Q: How does a small helical binder grip a mostly helical surface where charged side chains, many of them arginines, surround a few hydrophobic ones? That is the problem posed by this site on a GntR family transcriptional regulator from Actinomycetes.

The target sequence is: MEKNVLQREARSPYLRIRDAIIEGTFPPGSALGEQSLAEWCGVSRTPVREALRGLEQDGLVERTARGLIVTNRTPEQILDTYDVRIVLEESVARFAAERHTQIDRIRLESLIRASSDPKPGDQLARRNHRFHRTMWAASHNDALIDVLSRLHMHLTRFPATTLSYERRWEQTQVEHRELVEAVVARDAESAAQLARAHFERARDIRLKLWQQDIP

The starting 70-residue minibinder is: HRRRGRSGEDEEQEELEREAERLLEEVEQKAAIYFRMLEEGNASDEEVQRALQATLDKGAEYYDVLDLIQ

The predicted pose of the binder on its target:
């Protein structure tokens, strides 16, 4: 049938609930009920129970004495995770510059060519993750992809996304474009430096949000 | 009518999903042309660039539609 130059996004209960957590629809610490999620997803409770088990294994959901909740990480844990992510994303960008294929190029360039008009914060987080997952895949390093996928889940449940902070979304679009240009040009050192700076700015915004009472 | 209930919104979402699938098919068709040009080596640089740009434009349309779903 098709060669899947661009991938269709799945709509499984796992992915829908995961995306709702990432986008802030289900905020940190909020309770997750199997029956209400089954109604929300439009499915029976069995696939929801399976999805919640996967989310628990991935660290997005945890069991407490009161039941299942969205995991609530400390600001310190989030900042520590960013420190690790910065090192890994620098390596991803270097490998992507060295190893990307024509399919990877089409995927990355299609993403940066798409409209950047302001959207609700939940949509911005989804677009941002889609971009970075595509960059990880372009590195062609399965170990990096696996570790970064797990780290991403630790970073994504802050109710006010950093992308909605002031003009960060517009800034990230410029940074993504510059990064893709360096990757496509096979300039591994520029790609690495641009990735580091990009995630350092994301970390700085997280630190600022931690130090403020943001609604 | 469509603002009162979720049925109008559901129909709109289903239409967007169908459009996204159509766009994916179009991207595959355009990419196949581009890859064939690269394989054969007979096309001018301008023709190769136009095929790539057409693929990227269609890919961007797909992502624009995808952002409207859900």
């Amino acid at each position: 049938m098709e060669k899947n130059v661009l991938q269709r996004e799945a709509r499984s209960p796992y992915l829908r609930i995961r995306d709702a957590i990432i986008e802030g629809t289900f905020p940190p610490g909020s309770a997750l009920g199997e029956q209400s999620l089954a109604e929300w997803c439009g499915v029976s409770r069995t696939p929801v129970r399976e999805a919640l088990r996967g989310l628990e294994q991935d660290g997005l959901v945890e069991r407490t004495a009161r039941g299942l909740i969205v995991t609530n990480r400390t600001p310190e844990q989030i900042l520590d995770t960013y420190d690790v992510r910065i090192v890994l994303e620098e390596s991803v960008a270097r490998f992507a510059a060295e190893r990307h294929t024509q399919i990877d190029r089409i995927r990355l360039e299609s993403l940066i060519r798409a409209s950047s008009d302001p959207k609700p914060g939940d949509q911005l987080a989804r677009r941002n993750h889609r971009f970075h997952r595509t960059m990880w895949a372009a590195s062609h390093n399965d170990a990096l992809i696996d570790v970064l996928s797990r780290l991403h889940m630790h970073l994504t449940r802050f109710p006010a996304t950093t992308l909605s902070y002031e003009r960060r979304w517009e800034q990230t679009q410029v940074e993504h474009r510059e990064l893709v240009e360096a990757v496509v040009a096979r300039d591994a050192e520029s790609a690495a430096q641009l990735a580091r700076a990009h995630f350092e700015r994301a970390r700085d915004i997280r630190l600022k949000l931690w130090q403020q009472d943001i609604p | 009518h469509r603002r009162r209930g979720r049925s109008g919104e559901d129909e709109e979402q289903e239409e967007l999903e169908r459009e996204a699938e159509r766009l994916l098919e179009e991207v595959e068709q355009k990419a196949a042309i581009y890859f064939r040009m690269l394989e054969e080596g007979n096309a001018s640089d301008e023709e190769v660039q136009r095929a790539l740009q057409a693929t990227l434009d269609k890919g961007a349309e797909y992502y624009d539609v995808l952002d409207l779903i859900q």

A: Burying a charge is costly unless it finds a partner, so shape and polarity both matter. The binder begins with helix 1 against the target's N-terminal stretch and Gln102 region, and helix 2 running from target Ile106 to Arg130. All structures and outcomes here come from prediction, with nothing measured in a lab.

Q: Each round changes the binder and is compared with the current lead, initially the starting design. What comes of p.Glu28Asp with p.Thr55Glu?

A: Predicted affinity falls sharply. In the lead, binder Glu28 touches target Asn4 and hydrogen-bonds to the Val5 backbone, while binder Thr55 rests on target Ile106. Aspartate may fall short, or glutamate may put a charge against a hydrophobic surface, but the variant has no reliable placement to check.

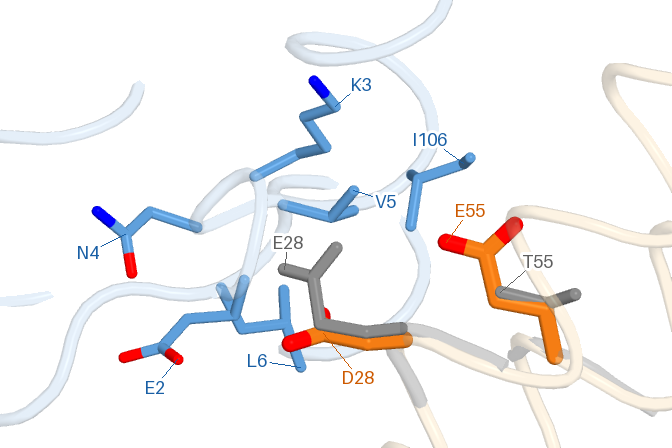
p.Glu28Asp and p.Thr55Glu overlaid on the lead's pose near target Asn4, Val5 and Ile106, with old side chains gray, new ones orange and target residues blue. These views use one predicted model apiece and draw its polar contacts as dashes; a bond that most other predictions lack is treated as absent in the text.

Q: What about p.Tyr62His with p.Gln70Lys?

A: The modelled interaction gets weaker, and the binding geometry becomes uncertain. Binder Tyr62 lies against target Leu6 and hydrogen-bonds to the Gln7 backbone, which a shorter histidine might not manage. Binder Gln70 only grazes target Arg126, though lysine there could be repelled.

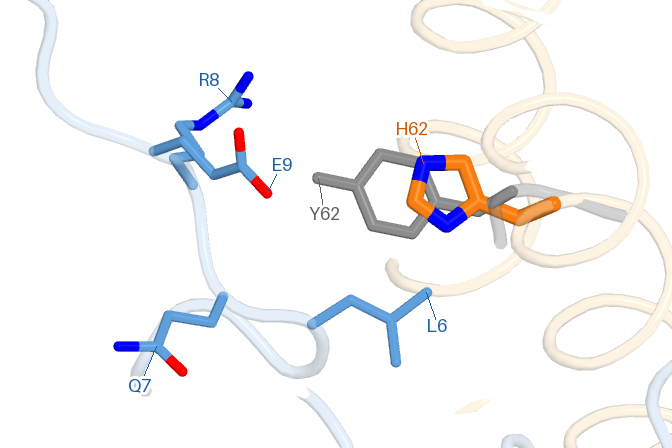
p.Tyr62His beside target Leu6, Gln7 and Arg8.

Q: And p.Leu56Gln with p.Ala60Leu?

A: The pair underperforms badly in silico, with no dependable pose. Binder Leu56 sits among target Ile106, Glu109 and Arg113, and binder Ala60 against target Arg113 and Ala114. Glutamine plausibly gives up hydrophobic contact, while leucine may crowd a close approach.

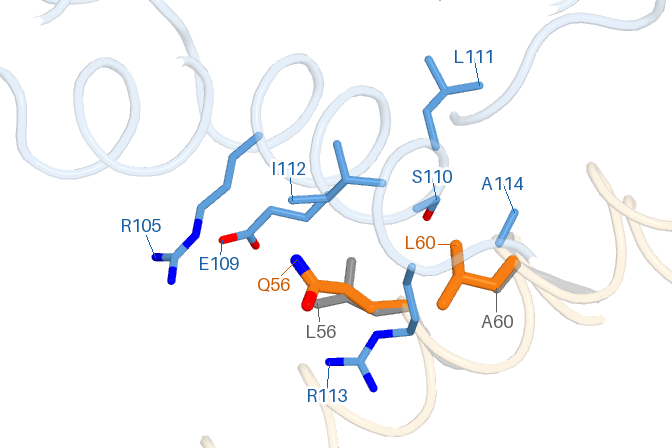
p.Leu56Gln and p.Ala60Leu superimposed on the lead's pose near target Glu109, Arg113 and Ala114.

Q: How does p.Glu28Asp fare alongside p.Gly59Arg?

A: The modelled interface deteriorates severely and no clear arrangement emerges. Binder Gly59 just brushes target Leu6 and Ser110, so arginine may lack room. Shortening binder Glu28 could also cost its bond to target Val5; the two effects cannot be separated.

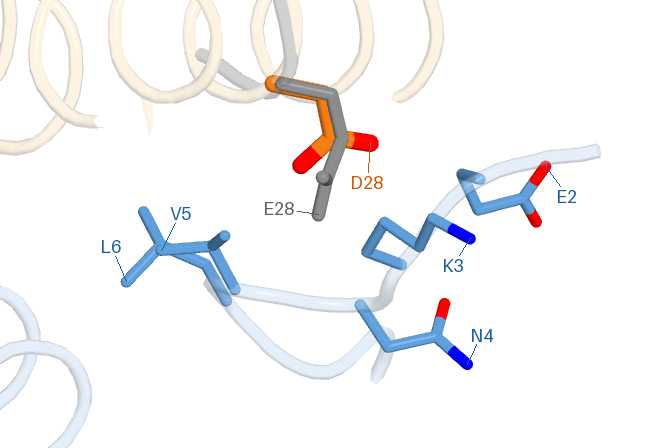
p.Glu28Asp overlaid on the lead's pose by target Asn4 and Val5.

Q: Next, p.Ala60Arg with p.Tyr62Leu?

A: There is a large fall in predicted affinity, and the binder's position is unresolved. Arginine replacing binder Ala60 would bring bulk and like charge toward target Arg113. Leucine lacks the hydroxyl with which binder Tyr62 can bond to the target's Gln7 backbone.

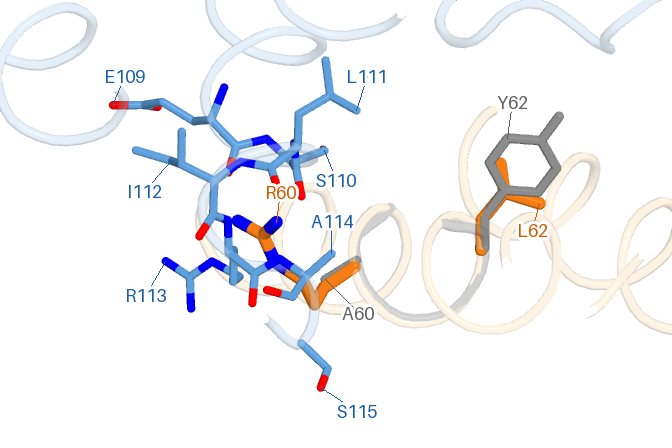
p.Ala60Arg and p.Tyr62Leu superimposed on the lead's pose near target Arg113 and Ala114.

Q: What follows from p.Leu24Gln with p.Tyr34Trp?

A: The modelled interface improves, and this becomes the current lead. Binder Tyr34 hydrogen-bonded to target Gln102 and touched Ile106; tryptophan drops the bond but lies against both. Binder Gln24 gives up leucine's contacts with target Leu6 and Arg8, and binder Glu28 leaves target Asn4. The broader ring may outweigh those losses, although neither change is tested alone.

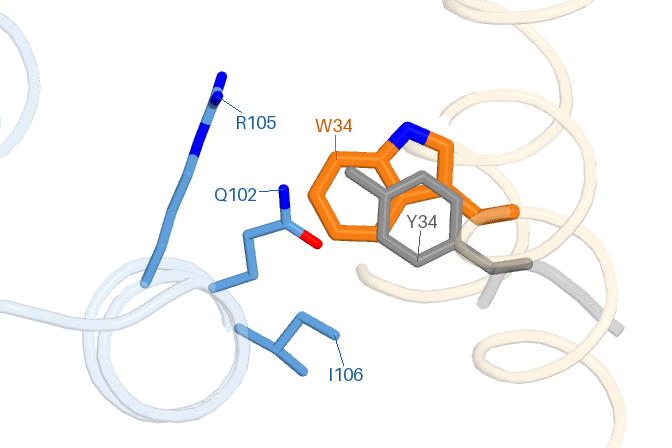
p.Tyr34Trp with target Gln102, Arg105 and Ile106.

Q: On that lead, p.Glu28Arg with p.Ala60Leu?

A: The modelled interaction gets much weaker, leaving no trustworthy pose. Binder Glu28 now has no persistent target contact to lose. Suspicion therefore leans toward leucine crowding target Arg113 and Ala114, though the charge reversal could matter too.

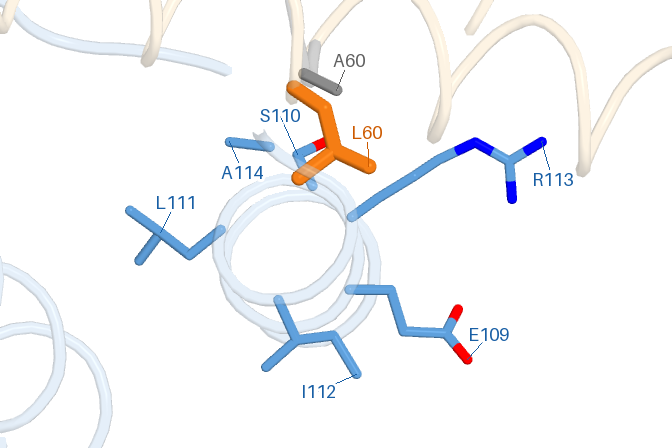
p.Ala60Leu overlaid on the lead's pose against target Arg113 and Ala114.

Q: What do p.Asp57Glu and p.Asp67Ser do?

A: Predicted affinity falls steeply, and the docking is uncertain. Binder Asp57 forms a salt bridge with target Arg113, and binder Asp67 with target Arg127 and Arg130. Serine removes the charge facing the latter pair, a likely cost, while glutamate keeps its charge but alters the reach.

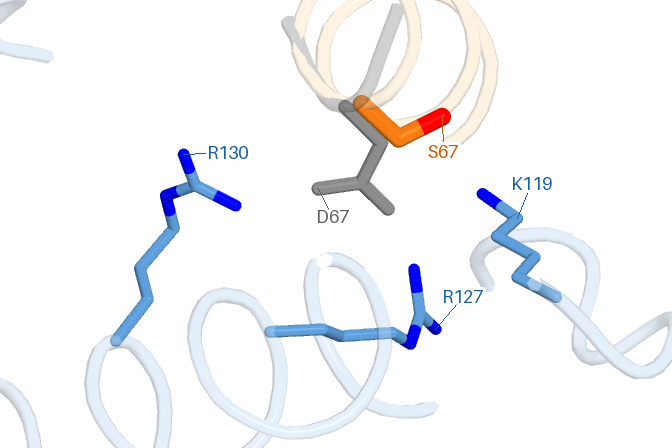
p.Asp67Ser superimposed on the lead's pose near target Lys119, Arg127 and Arg130.

Q: And p.Glu28Ala with p.Asp57Leu?

A: This variant underperforms heavily in silico and lacks a credible placement. Leucine cannot keep binder Asp57's salt bridge to target Arg113, which seems the simplest explanation. Still, every variant altering binder Glu28 has fared poorly, so an indirect role for it remains possible.

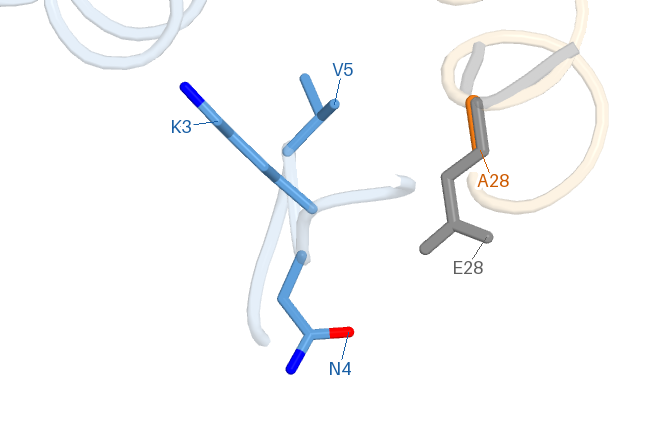
p.Glu28Ala overlaid on the lead's pose near target Lys3, Asn4 and Val5.

Q: How about p.Gln53Glu with p.Tyr63Trp?

A: Predicted affinity rises, and both changes are carried forward. At binder position 53, a hydrogen bond to target Arg113 becomes a salt bridge. Binder Trp63 keeps tyrosine's contacts with target Ser110, Leu111 and Arg130, reaches Leu6, and hydrogen-bonds to Ser110. Binder Phe35, Leu56 and Asp64 also gain contacts, with target Ile103, Ser110 and Ser116 respectively. Charge pairing and a larger ring may both contribute.

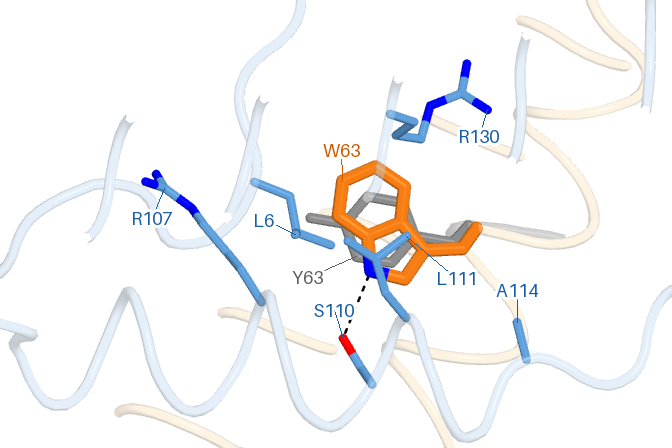
p.Tyr63Trp among target Leu6, Ser110, Leu111 and Arg130.

Q: What happens with p.Leu56Phe and p.Gln70Tyr?

A: The modelled interface deteriorates greatly. Binder Phe56 picks up target Arg105 but loses leucine's contact with Ser110, and binder Trp63 loses its bond to that serine. Binder Tyr70 gains contact and a backbone hydrogen bond with target Arg126, apparently too little compensation. The ring at 56 may disturb the fit around target Ser110.

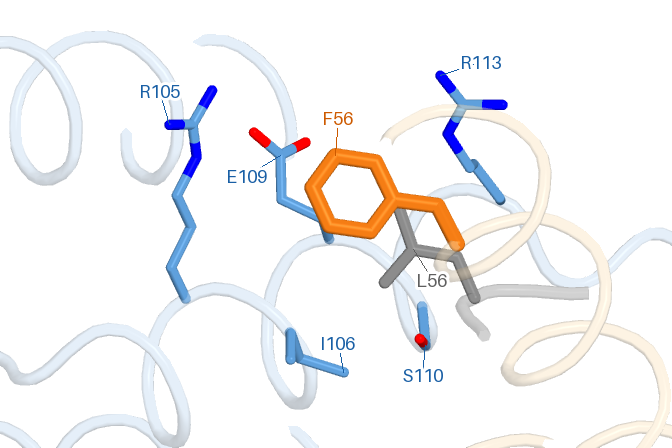
p.Leu56Phe beside target Arg105, Ile106, Glu109, Ser110 and Arg113.

Q: And p.Gln24Ile with p.Ala60Val?

A: Predicted affinity is about level, so the lead stays. Binder Gln24 touches target Leu6 in this lead, whereas isoleucine finds no lasting partner. Binder Val60 adds target Ser110 to alanine's contacts, and the pose shifts. Gains, including a salt bridge from binder Glu28 to target Arg107, seem to offset losses such as binder Phe35 leaving target Ile103 and Ile106. Position 60 can apparently take modest extra bulk.

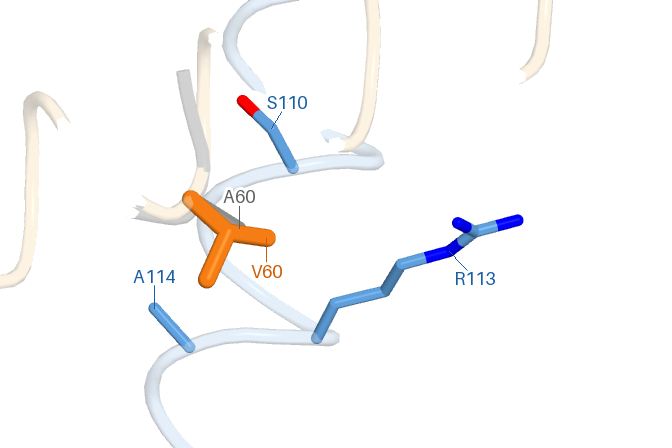
p.Ala60Val against target Ser110, Arg113 and Ala114.

Q: What of p.Phe35Met with p.Leu56Glu?

A: The modelled interaction becomes far weaker, with no well-defined pose. Binder Phe35 covers target Glu2, Gln102, Ile103 and Ile106, which flexible methionine may do less well. Replacing binder Leu56 with glutamate would put a charge beside target Ile106 and the like-charged Glu109.

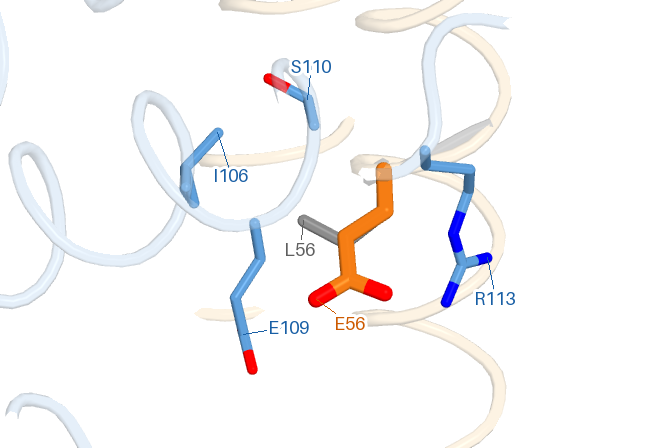
p.Leu56Glu superimposed on the lead's pose near target Ile106, Glu109 and Arg113.

Q: Then p.Glu53Tyr with p.Asp67Glu?

A: They underperform in silico. Binder Tyr53 only skims target Arg113, where glutamate made a salt bridge. Binder Glu67 still pairs with target Arg130 but loses aspartate's salt bridge to Arg127 and hydrogen bond to Ser116. This suggests that an acid's length matters as well as its charge.

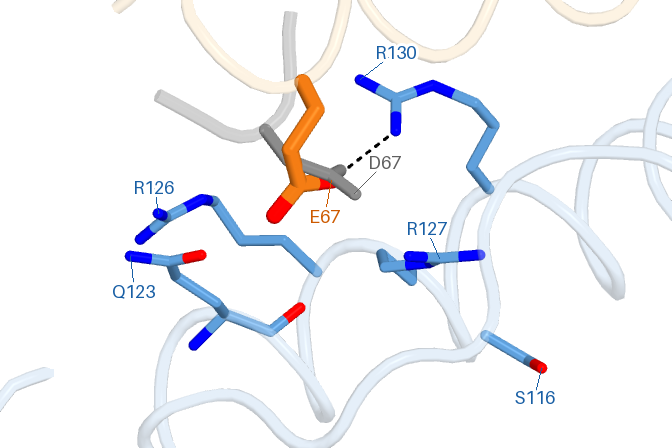
p.Asp67Glu with target Ser116, Arg127 and Arg130.

Q: What is predicted for p.Tyr62His with p.Asp64Asn?

A: The modelled interface deteriorates drastically, and the binder cannot be placed with confidence. In the lead, binder Tyr62 rests on target Leu6 and Arg8, and binder Asp64 hydrogen-bonds to target Ser115 and Ser116. Histidine offers less surface and asparagine alters the bonding pattern; either could be responsible.

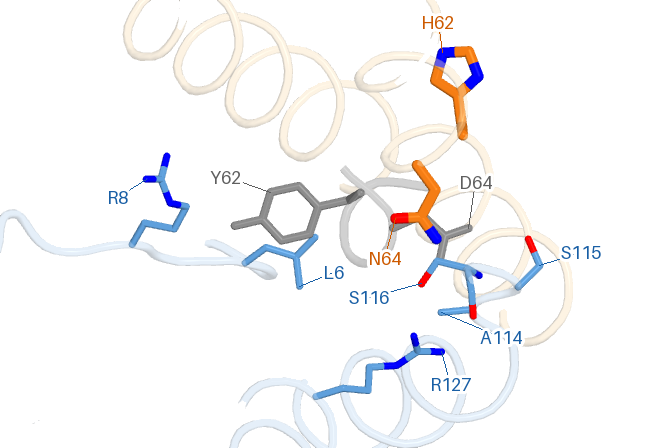
p.Tyr62His and p.Asp64Asn overlaid on the lead's pose near target Leu6, Arg8, Ser115 and Ser116.

Q: And p.Val27Phe with p.Leu52Tyr?

A: The pair outperforms the lead in silico and replaces it. The pose shifts, with binder Phe27 meeting target Arg107 and Ser110 where valine touched Leu6. Binder Leu52 hardly reached target Arg105 and Glu109, but tyrosine lies against Ile106 and Glu109 and hydrogen-bonds to the latter. The rings seem to fill unused space, at a price that includes binder Phe35's contact with target Ile106.

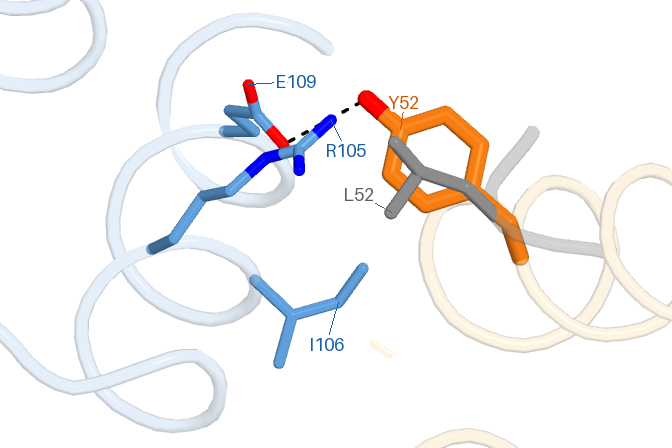
p.Leu52Tyr beside target Arg105, Ile106 and Glu109.

Q: How do p.Asp64Asn and p.Ile69Val fare?

A: The modelled interaction is essentially unchanged, and neither is kept. Binder Asn64 trades aspartate's bond to target Ser115 and salt bridge to Arg127 for hydrogen bonds to Ser116 and Arg127. Binder Val69 lacks Ile69's backbone bond to target Arg126, and binder Glu17 loses its salt bridge to target Arg8. Tolerance of asparagine hints that histidine caused the earlier drop, though that was on a different lead.

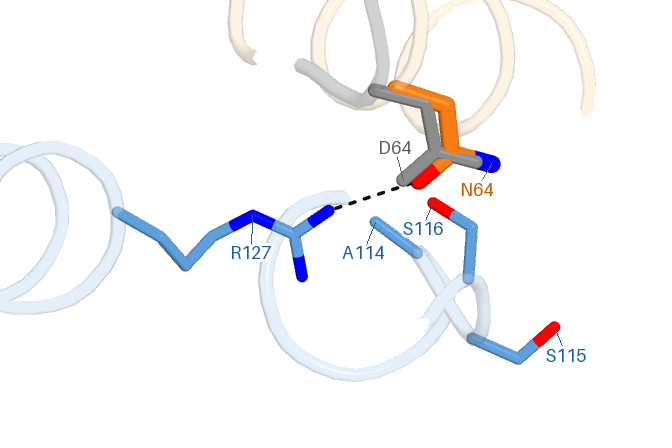
p.Asp64Asn near target Ala114, Ser115, Ser116 and Arg127.

Q: What about p.Tyr52Asp with p.Trp63Tyr?

A: Predicted affinity falls a long way. Binder Asp52 gains a salt bridge to target Arg105 but abandons Ile106 and Glu109. Binder Tyr63 keeps tryptophan's neighbours without the hydrogen bond to target Ser110, and binder Phe27 and Leu56 also lose touch with that serine. The new salt bridge seems a poor exchange for the close fit.

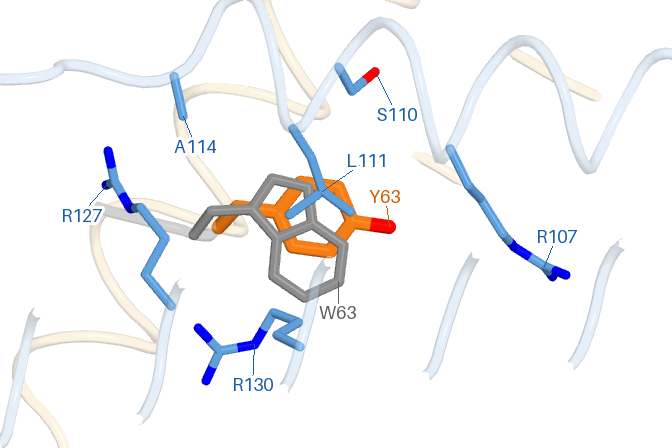
p.Trp63Tyr among target Ser110, Leu111 and Arg130.

Q: Which design is best overall?

A: The one carrying p.Leu24Gln, p.Val27Phe, p.Tyr34Trp, p.Leu52Tyr, p.Gln53Glu and p.Tyr63Trp. It far outperforms the start in silico, and its interface is predicted with confidence.

Its sequence is: HRRRGRSGEDEEQEELEREAERLQEEFEQKAAIWFRMLEEGNASDEEVQRAYEATLDKGAEYWDVLDLIQ

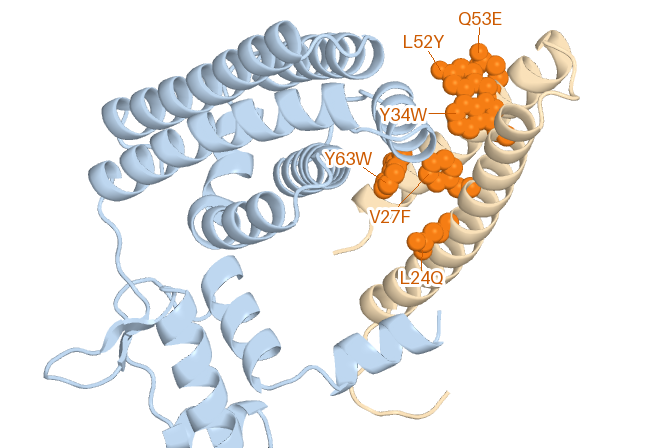
The final complex, with the target pale blue, the binder pale orange and side chains that differ from the start as orange spheres.

Q: So what does this target want from a binder?

A: The predictions favor aromatic rings along the target's Gln102 to Leu111 stretch: binder Trp34 over Gln102 and Ile106, Phe27 by Arg107 and Ser110, and Tyr52 and Trp63, which also hydrogen-bond to Glu109 and Ser110 respectively. Between them, they favor leucine at binder position 56 and a small side chain, alanine or valine, at 60.

They also favor acids facing the target's arginines: binder Glu53 and Asp57 at Arg113, and Asp67 at Arg127 and Arg130. Binder position 64 appears to accept aspartate or asparagine.

What they disfavor is polar or aromatic replacement of binder Leu56, long side chains at 59 or 60, replacement of Tyr62, and removing or lengthening the acids at 57 and 67. Because changes always come in pairs, each single-position preference remains an inference.